Scientist: The target is a DUF6265 domain-containing protein from Sphingomonadales, possibly just one domain of it.

Its sequence is: MRRFLVAAAALASAPAAAADFAWMSGCWQQTREDRWTEECWTVPRAGQLMGSGRSGDASGVRSFEFMRIAPGEDGVPVFWGAPGGSPAVPFRQVSTGAREVVFENPVHDFPTRVRYWRDGETLNAEISGREGTKSMSWRFVRM

The starting minibinder, 84 residues long, is: MLTEEERRRKEKKERRREFMRQLEEIAKDNPDIRKFMEDHPGMLDDFVDDDDDPIFSMSEMAAMMQHFSKNLDDDEVDDFLDLF

Predicted starting complex, target first:
């Protein structure tokens, strides 16, 4: 009987280290003069990272959000975004690379896609609609 | 005398103010836009406040885009995105 090499290759080719998102960990900011936005992500534990975001200016904080990345029921990572403490919206991983991940929720109104990647020392993020339309991106530097 | 960059920033600030005036007109007959504007006054003040491009979080941009994509046409949404 042919042992299906796909199953063995899948076990060997899905390294937990790439999917653990350690490359996102830390606190990251984008600033211009007195305006700022930040994201902080914990180190991963069993594939889970906790995240927070804030924005504001010299006079204070304007808004906040909580995020989480964790394995879903089938083991595929899910990104949860919860702006201002509202109910979290899930986005399922659809692709990943050494320092890149794309999450999608095709039934959400906007965004339907959330992407994170490293470029040198920066953490980059992008949200977009269907087929990558109406995109908006951020380039964060480490705090 | 204004440099090219200073002229572009001044024009962009005026375009943000014009977008806000149009949004206020839409809000008169659009309860979704009206509620959004009532719920987020600080965010919208920062949008029009300064000569520099505004900085918003991913969730703030997502909220704006969700309401604007629902209620404005594609050209109006593209005009909004050009203001950053």
């Amino acid at each position: 009987m042919r042992r299906f090499l796909v199953a063995a290759a899948a076990l060997a080719s899905a390294p937990a280290a790439a999917a653990d998102f350690a490359w996102m960990s830390g606190c990251w900011q984008q600033t211009r003069e007195d305006r700022w936005t930040e994201e902080c992500w914990t180190v991963p534990r069993a594939g889970q990272l906790m995240g927070s975001g804030r924005s504001g200016d010299a006079s204070g904080v304007r808004s906040f959000e909580f995020m989480r990345i964790a394995p879903g029921e089938d083991g595929v990572p899910v990104f949860w975004g919860a702006p201002g403490g509202s109910p979290a919206v899930p986005f399922r991983q659809v692709s990943t690379g050494a320092r890149e991940v794309v999450f999608e929720n095709p039934v959400h109104d906007f965004p339907t896609r959330v992407r994170y990647w490293r470029d040198g020392e920066t953490l980059n993020a992008e949200i977009s609609g269907r087929e990558g339309t109406k995109s908006m991106s951020w380039r964060f530097v480490r705090m | 005398m204004l440099t090219e960059e200073e002229r572009r920033r001044k024009e962009k600030k005026e375009r943000r103010r014009e977008f806000m005036r149009q949004l206020e007109e839409i809000a008169k007959d659009n309860p979704d836009i009206r509620k959004f504007m009532e719920d987020h006054p600080g965010m919208l003040d920062d949008f029009v406040d300064d000569d520099d491009d505004p900085i918003f979080s991913m969730s703030e941009m997502a909220a704006m885009m969700q309401h604007f994509s629902k209620n404005l046409d594609d050209d109006e949404v593209d005009d909004f995105l050009d203001l950053f």

What is the site like?

Colleague: It is mostly strands with adjoining loops, offering charged, polar and hydrophobic side chains. Every structure and binding outcome here is a computer prediction, with nothing measured. Each mutant is built on the incumbent, the best design so far, and compared with it.

Scientist: Would M to L at position 43 make the binder better?

Colleague: Probably not; it looks unchanged. In helix 3, leucine rests against target R62, which methionine only grazes, while binder D49 loses its salt bridge to target R35. The starting design stays the incumbent.

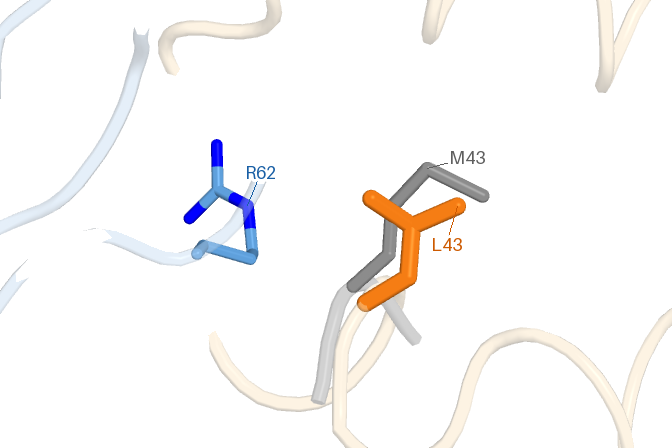
M to L at position 43 beside target R62, with old side chains gray, new ones orange and target residues blue. Here and below, any dashes link polar atoms that lie close in one sampled model; some don't hold up in repeat predictions, and the text doesn't count them.

Scientist: What should we expect from E to S at position 60, M to V at 61 and V to Y at 77?

Colleague: Probably much weaker binding, with no reliable pose. In helix 4, binder E60 hydrogen-bonds to target S55 and S63 and pairs with R62, while binder M61 packs against target M136 and W138. In helix 5, V77 touches target K134. Any of these changes could be responsible.

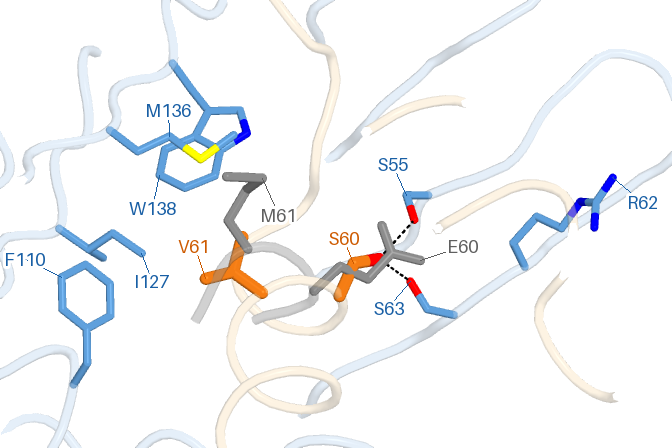
E to S at position 60 and M to V at 61, near target S55, R62, S63, M136 and W138.

Scientist: Could D to E at position 46, I to E at 55 and F to Y at 56 weaken the interaction?

Colleague: Unlikely; it should stay similar, so none is kept. Binder E46 pairs with target R35 as well as R62. In the loop, E55 retains most of isoleucine's packing and hydrogen-bonds to target Q30. Y56 leaves target R62 but keeps its backbone bond to W138.

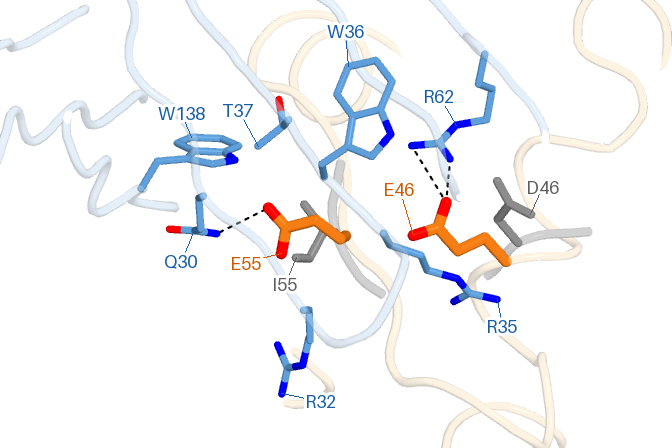
D to E at position 46 and I to E at 55, near target Q30, R35, T37 and R62.

Scientist: I'm worried S to Q at position 57 might wreck binding. Should I be?

Colleague: Yes, binding is predicted to worsen sharply, with no dependable pose. This loop serine lightly brushes target T37, S55, S63, E65 and W138, so glutamine may simply lack room.

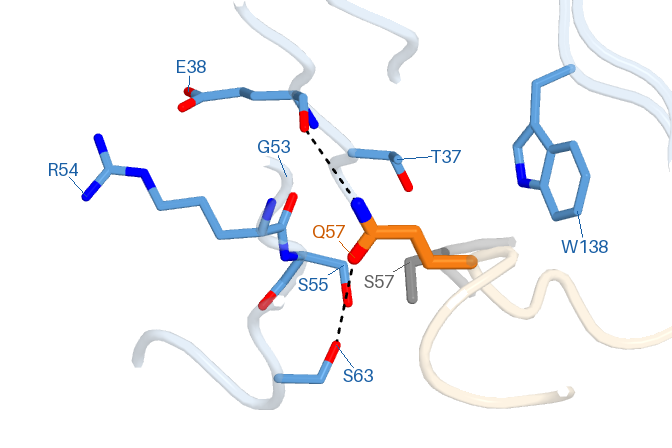
S to Q at position 57 among target T37, S55, S63 and W138.

Scientist: Does the mutant with S to K at position 59 bind less well than the incumbent?

Colleague: Yes, far less well in the prediction, and its placement is uncertain. The helix 4 serine hydrogen-bonds to target E65 and nestles against P83. Lysine complements the glutamate's charge but is probably too long.

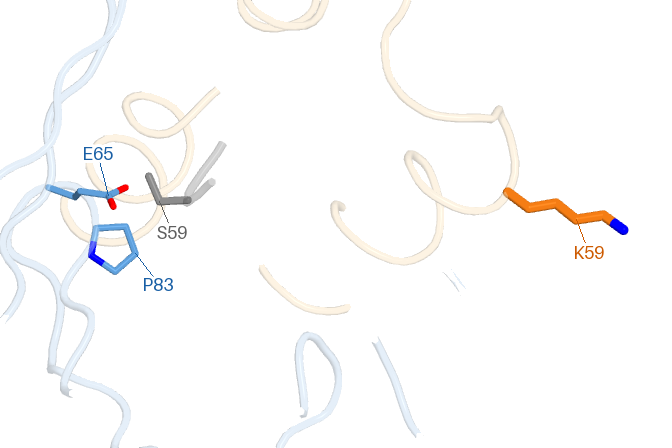
S to K at position 59, overlaid on the earlier pose, beside target E65 and P83.

Scientist: Would M to I at position 61 improve the binder?

Colleague: Probably not; it looks worse. Isoleucine keeps target M136 and gains I127, but loses W138. The flexible methionine may reach that ring more easily than a shorter, branched side chain.

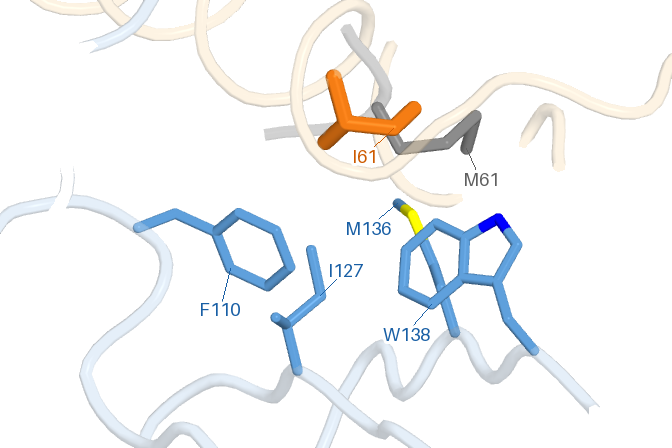
M to I at position 61 near target I127, M136 and W138.

Scientist: What is the expected outcome of D to A at position 50, D to G at 52 and D to A at 53?

Colleague: Probably greatly diminished binding, without a convincing pose. These loop aspartates do little directly: D50 has no lasting contact, D52 sits near the like-charged target E33, and D53 skims target R32 and R35. Glycine might loosen the loop, but the contacts don't explain the drop.

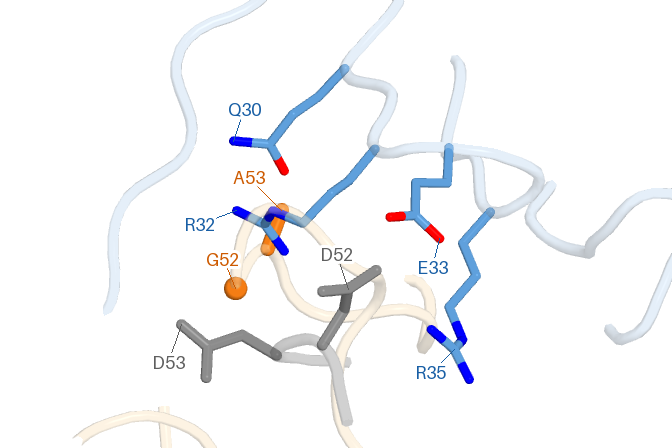
D to G at position 52 and D to A at 53, overlaid on the earlier pose, near target R32, E33 and R35.

Scientist: Could D to W at position 49 weaken the interaction?

Colleague: Yes, it likely does. The helix 3 aspartate forms a salt bridge with target R35, whereas the bulky tryptophan finds no steady partner.

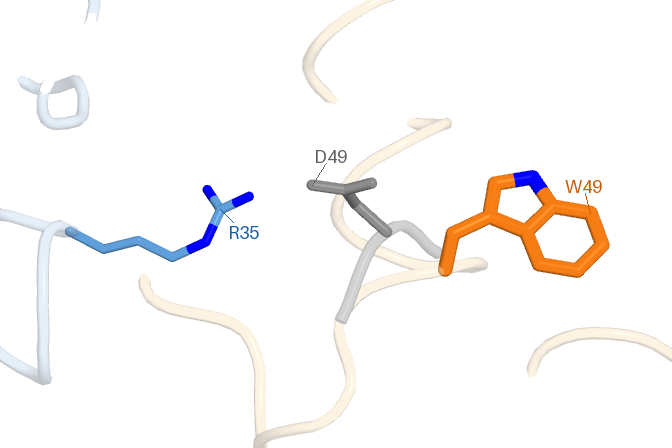
D to W at position 49 beside target R35.

Scientist: Should I worry about M to K at position 65?

Colleague: Yes, predicted binding falls steeply, and no clear pose emerges. The helix 4 methionine packs against target F110 and K134. Lysine would put a positive charge beside a hydrophobic ring and another lysine, plausibly a poor match.

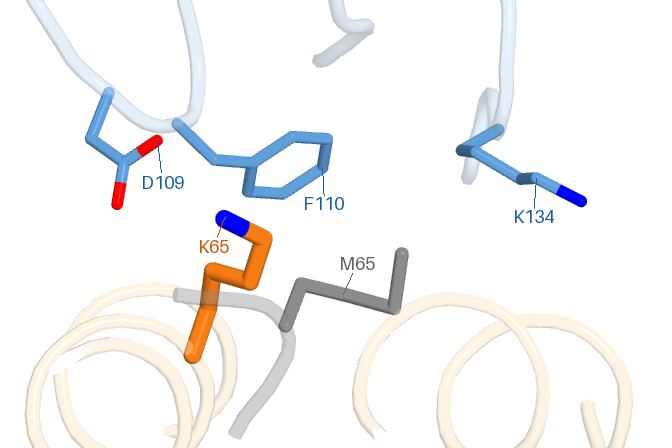
M to K at position 65 near target D109, F110 and K134.

Scientist: Does the mutant with D to Q at position 49 bind less well?

Colleague: No, it is predicted to bind about as well, leaving the incumbent in place. Glutamine also gives up the bridge to target R35. That suggests the bridge is dispensable and tryptophan's trouble is its bulk or hydrophobicity.

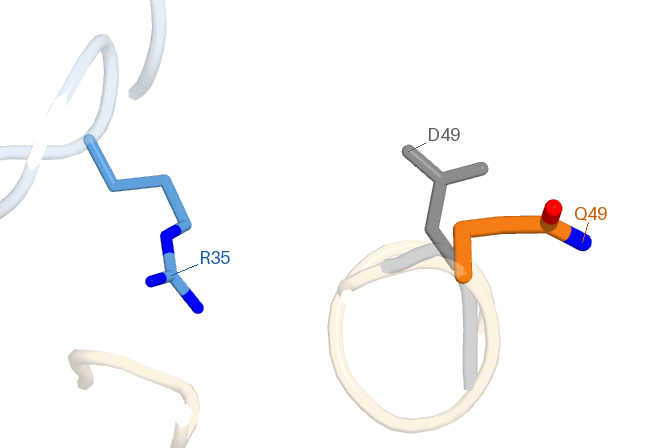
D to Q at position 49 beside target R35.

Scientist: Would E to P at position 60 help?

Colleague: Probably not; it looks far worse, with no trustworthy pose. Proline cannot replace glutamate's bonds to target S55, R62 and S63, and may also distort helix 4.

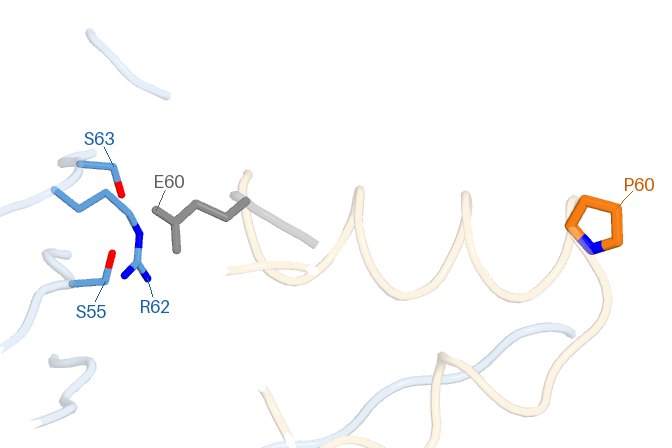
E to P at position 60, overlaid on the earlier pose, near target S55, R62 and S63.

Scientist: What do you expect from P to Y at position 54, E to Q at 60 and L to M at 81?

Colleague: Probably diminished binding. The loop's Y54 leans on target R35, and helix 5's M81 adds target M136 to its K134 contact. Q60 keeps the hydrogen bond to target S55 but loses the one to S63 and the R62 salt bridge. The missing charge is a suspect, though it isn't isolated.

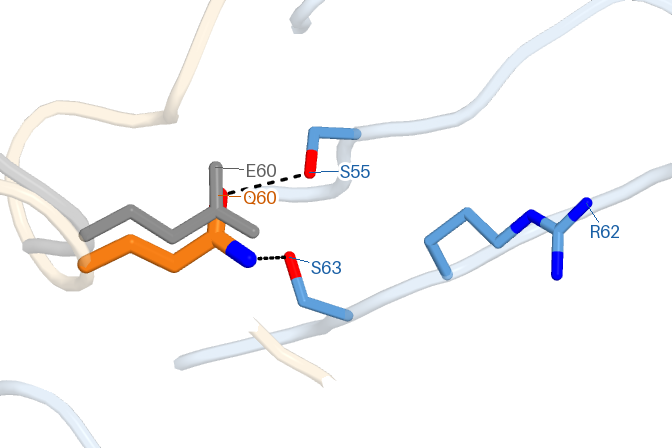
E to Q at position 60 near target S55, R62 and S63.

Scientist: Could F to D at position 56 weaken the interaction?

Colleague: Yes, probably by a lot. Aspartate keeps the backbone bond to target W138 and gains salt bridges to R32 and R35, but it leaves R62 and the pose shifts. With tyrosine tolerated earlier, an aromatic ring may help seat this loop.

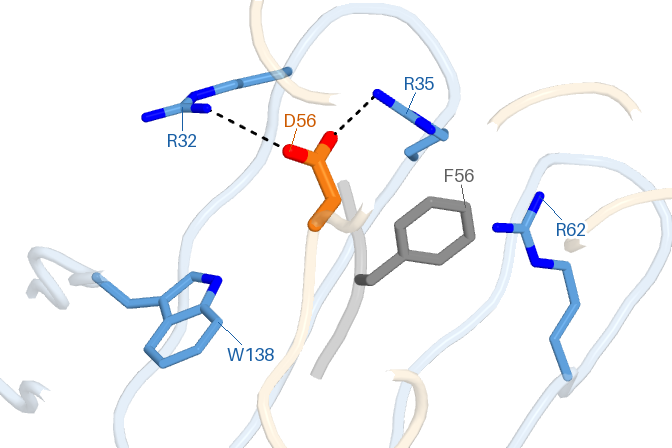
F to D at position 56 near target R32, R35, R62 and W138.

Scientist: Should I fear K to R at position 12, M to Y at 61 and M to F at 64?

Colleague: Yes, binding is predicted to worsen. Positions 12, in helix 1, and 64, in helix 4, stay clear of the target. Y61 keeps target M136 and W138, adds F110, I127 and S135, and hydrogen-bonds to the K134 backbone. Those richer contacts don't account for the decline, and no single change can be blamed.

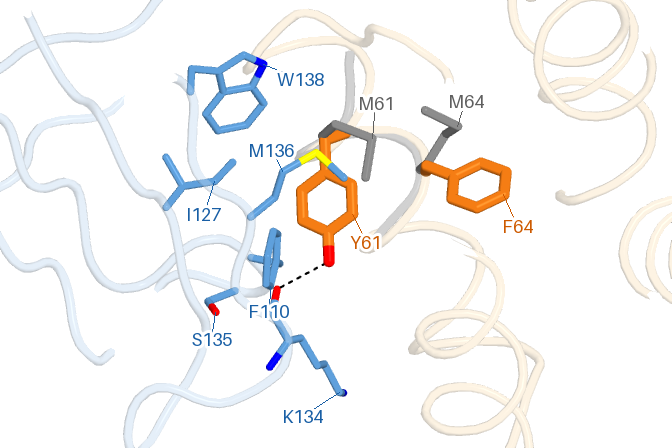
M to Y at position 61 and M to F at 64, with target F110, K134, M136 and W138.

Scientist: Does the mutant with M to R at position 65 bind less well?

Colleague: Yes, the prediction is much poorer. Arginine still touches target F110 and hydrogen-bonds to the K134 backbone, but binder V77 and D78 lose hold of K134. As with lysine, positive charge seems unwelcome here.

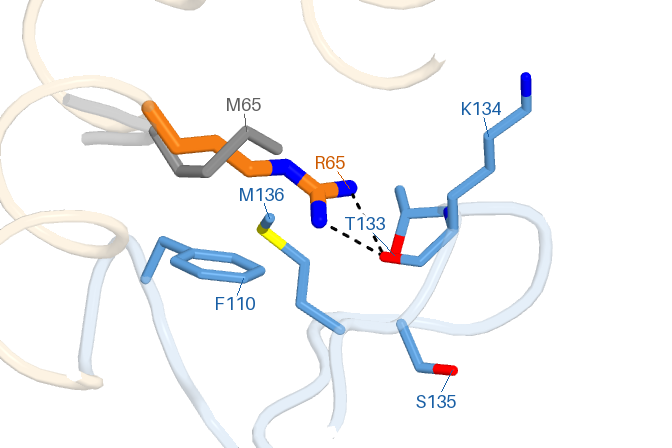
M to R at position 65 near target F110, K134 and M136.

Scientist: Would E to Y at position 60 make the binder better?

Colleague: Probably not; it looks worse. Tyrosine abandons target S55, R62 and S63 and only grazes E65 and P83. A ring apparently cannot stand in for the carboxylate.

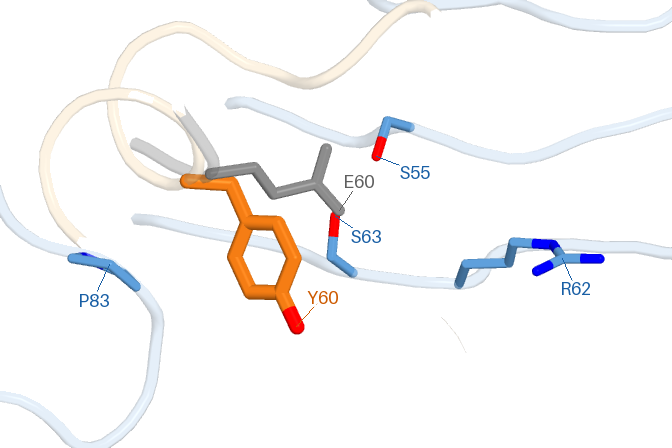
E to Y at position 60 near target S55, R62, S63 and P83.

Scientist: What is the expected outcome of M to I at position 65?

Colleague: Probably improved binding, so this becomes the incumbent. Isoleucine packs against target F110 and K134 just as methionine does. Binder Q66 gains contact with target D109 and binder S69 hydrogen-bonds to target K134, though binder D78's salt bridge goes. A stiffer hydrophobic side chain may settle the helix better.

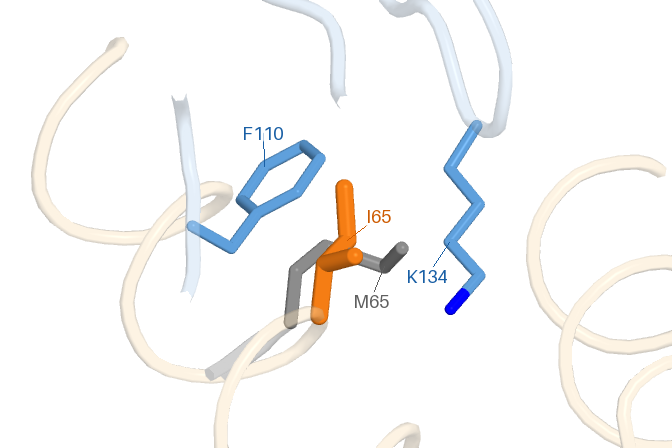
M to I at position 65 beside target F110 and K134.

Scientist: Could D to S at position 50, D to N at 51 and D to A at 53 weaken the interaction?

Colleague: Unlikely; they should strengthen it, and all are kept. Binder S50 brushes target E33. N51 trades the incumbent's salt bridge with target R35 for a backbone bond to E33, and binder D52 gains such a bond too. A53 retains its backbone bond to target R32. Less negative charge may ease the approach to E33, but the credit can't be divided. Alanine at 53 also features in the much poorer loop mutant, so context evidently matters.

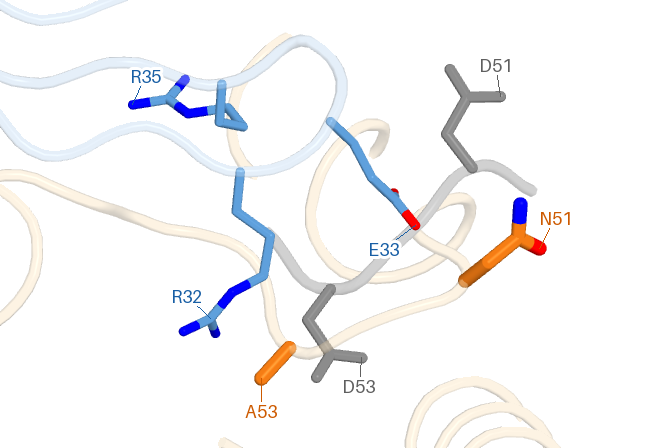
D to N at position 51 and D to A at 53, near target R32, E33 and R35.

Scientist: Which design comes out best overall?

Colleague: That last one, carrying I65, S50, N51 and A53. Its modelled interface is confident, and it is predicted to bind far better than the start.

Its sequence is: MLTEEERRRKEKKERRREFMRQLEEIAKDNPDIRKFMEDHPGMLDDFVDSNDAPIFSMSEMAAMIQHFSKNLDDDEVDDFLDLF

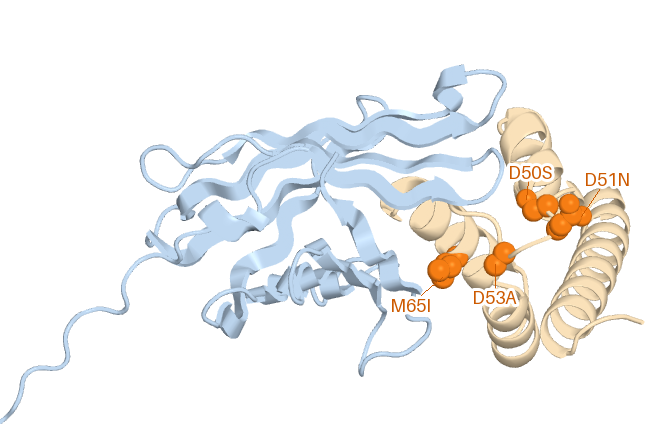
The final complex, target pale blue and binder pale orange, with side chains that differ from the start as orange spheres.

Scientist: So what does this target want from a binder?

Colleague: The predictions favor a loop whose backbone bonds to target R32, E33, R35 and W138, with fewer aspartates and an aromatic residue at binder position 56. They favor small serines at binder positions 57 and 59, then glutamate at 60, which bonds to target S55 and S63 and finally pairs with R35.

Hydrophobic packing supplies much of the rest. Binder M58, never varied, lies against target Y116, A125, I127 and W138. Position 61 does best with methionine against target M136 and W138, and 65 with isoleucine against target F110 and K134.

The things to avoid are long side chains at 57 or 59, positive charge at 65, aspartate at 56, tryptophan at 49 and replacing the glutamate at 60.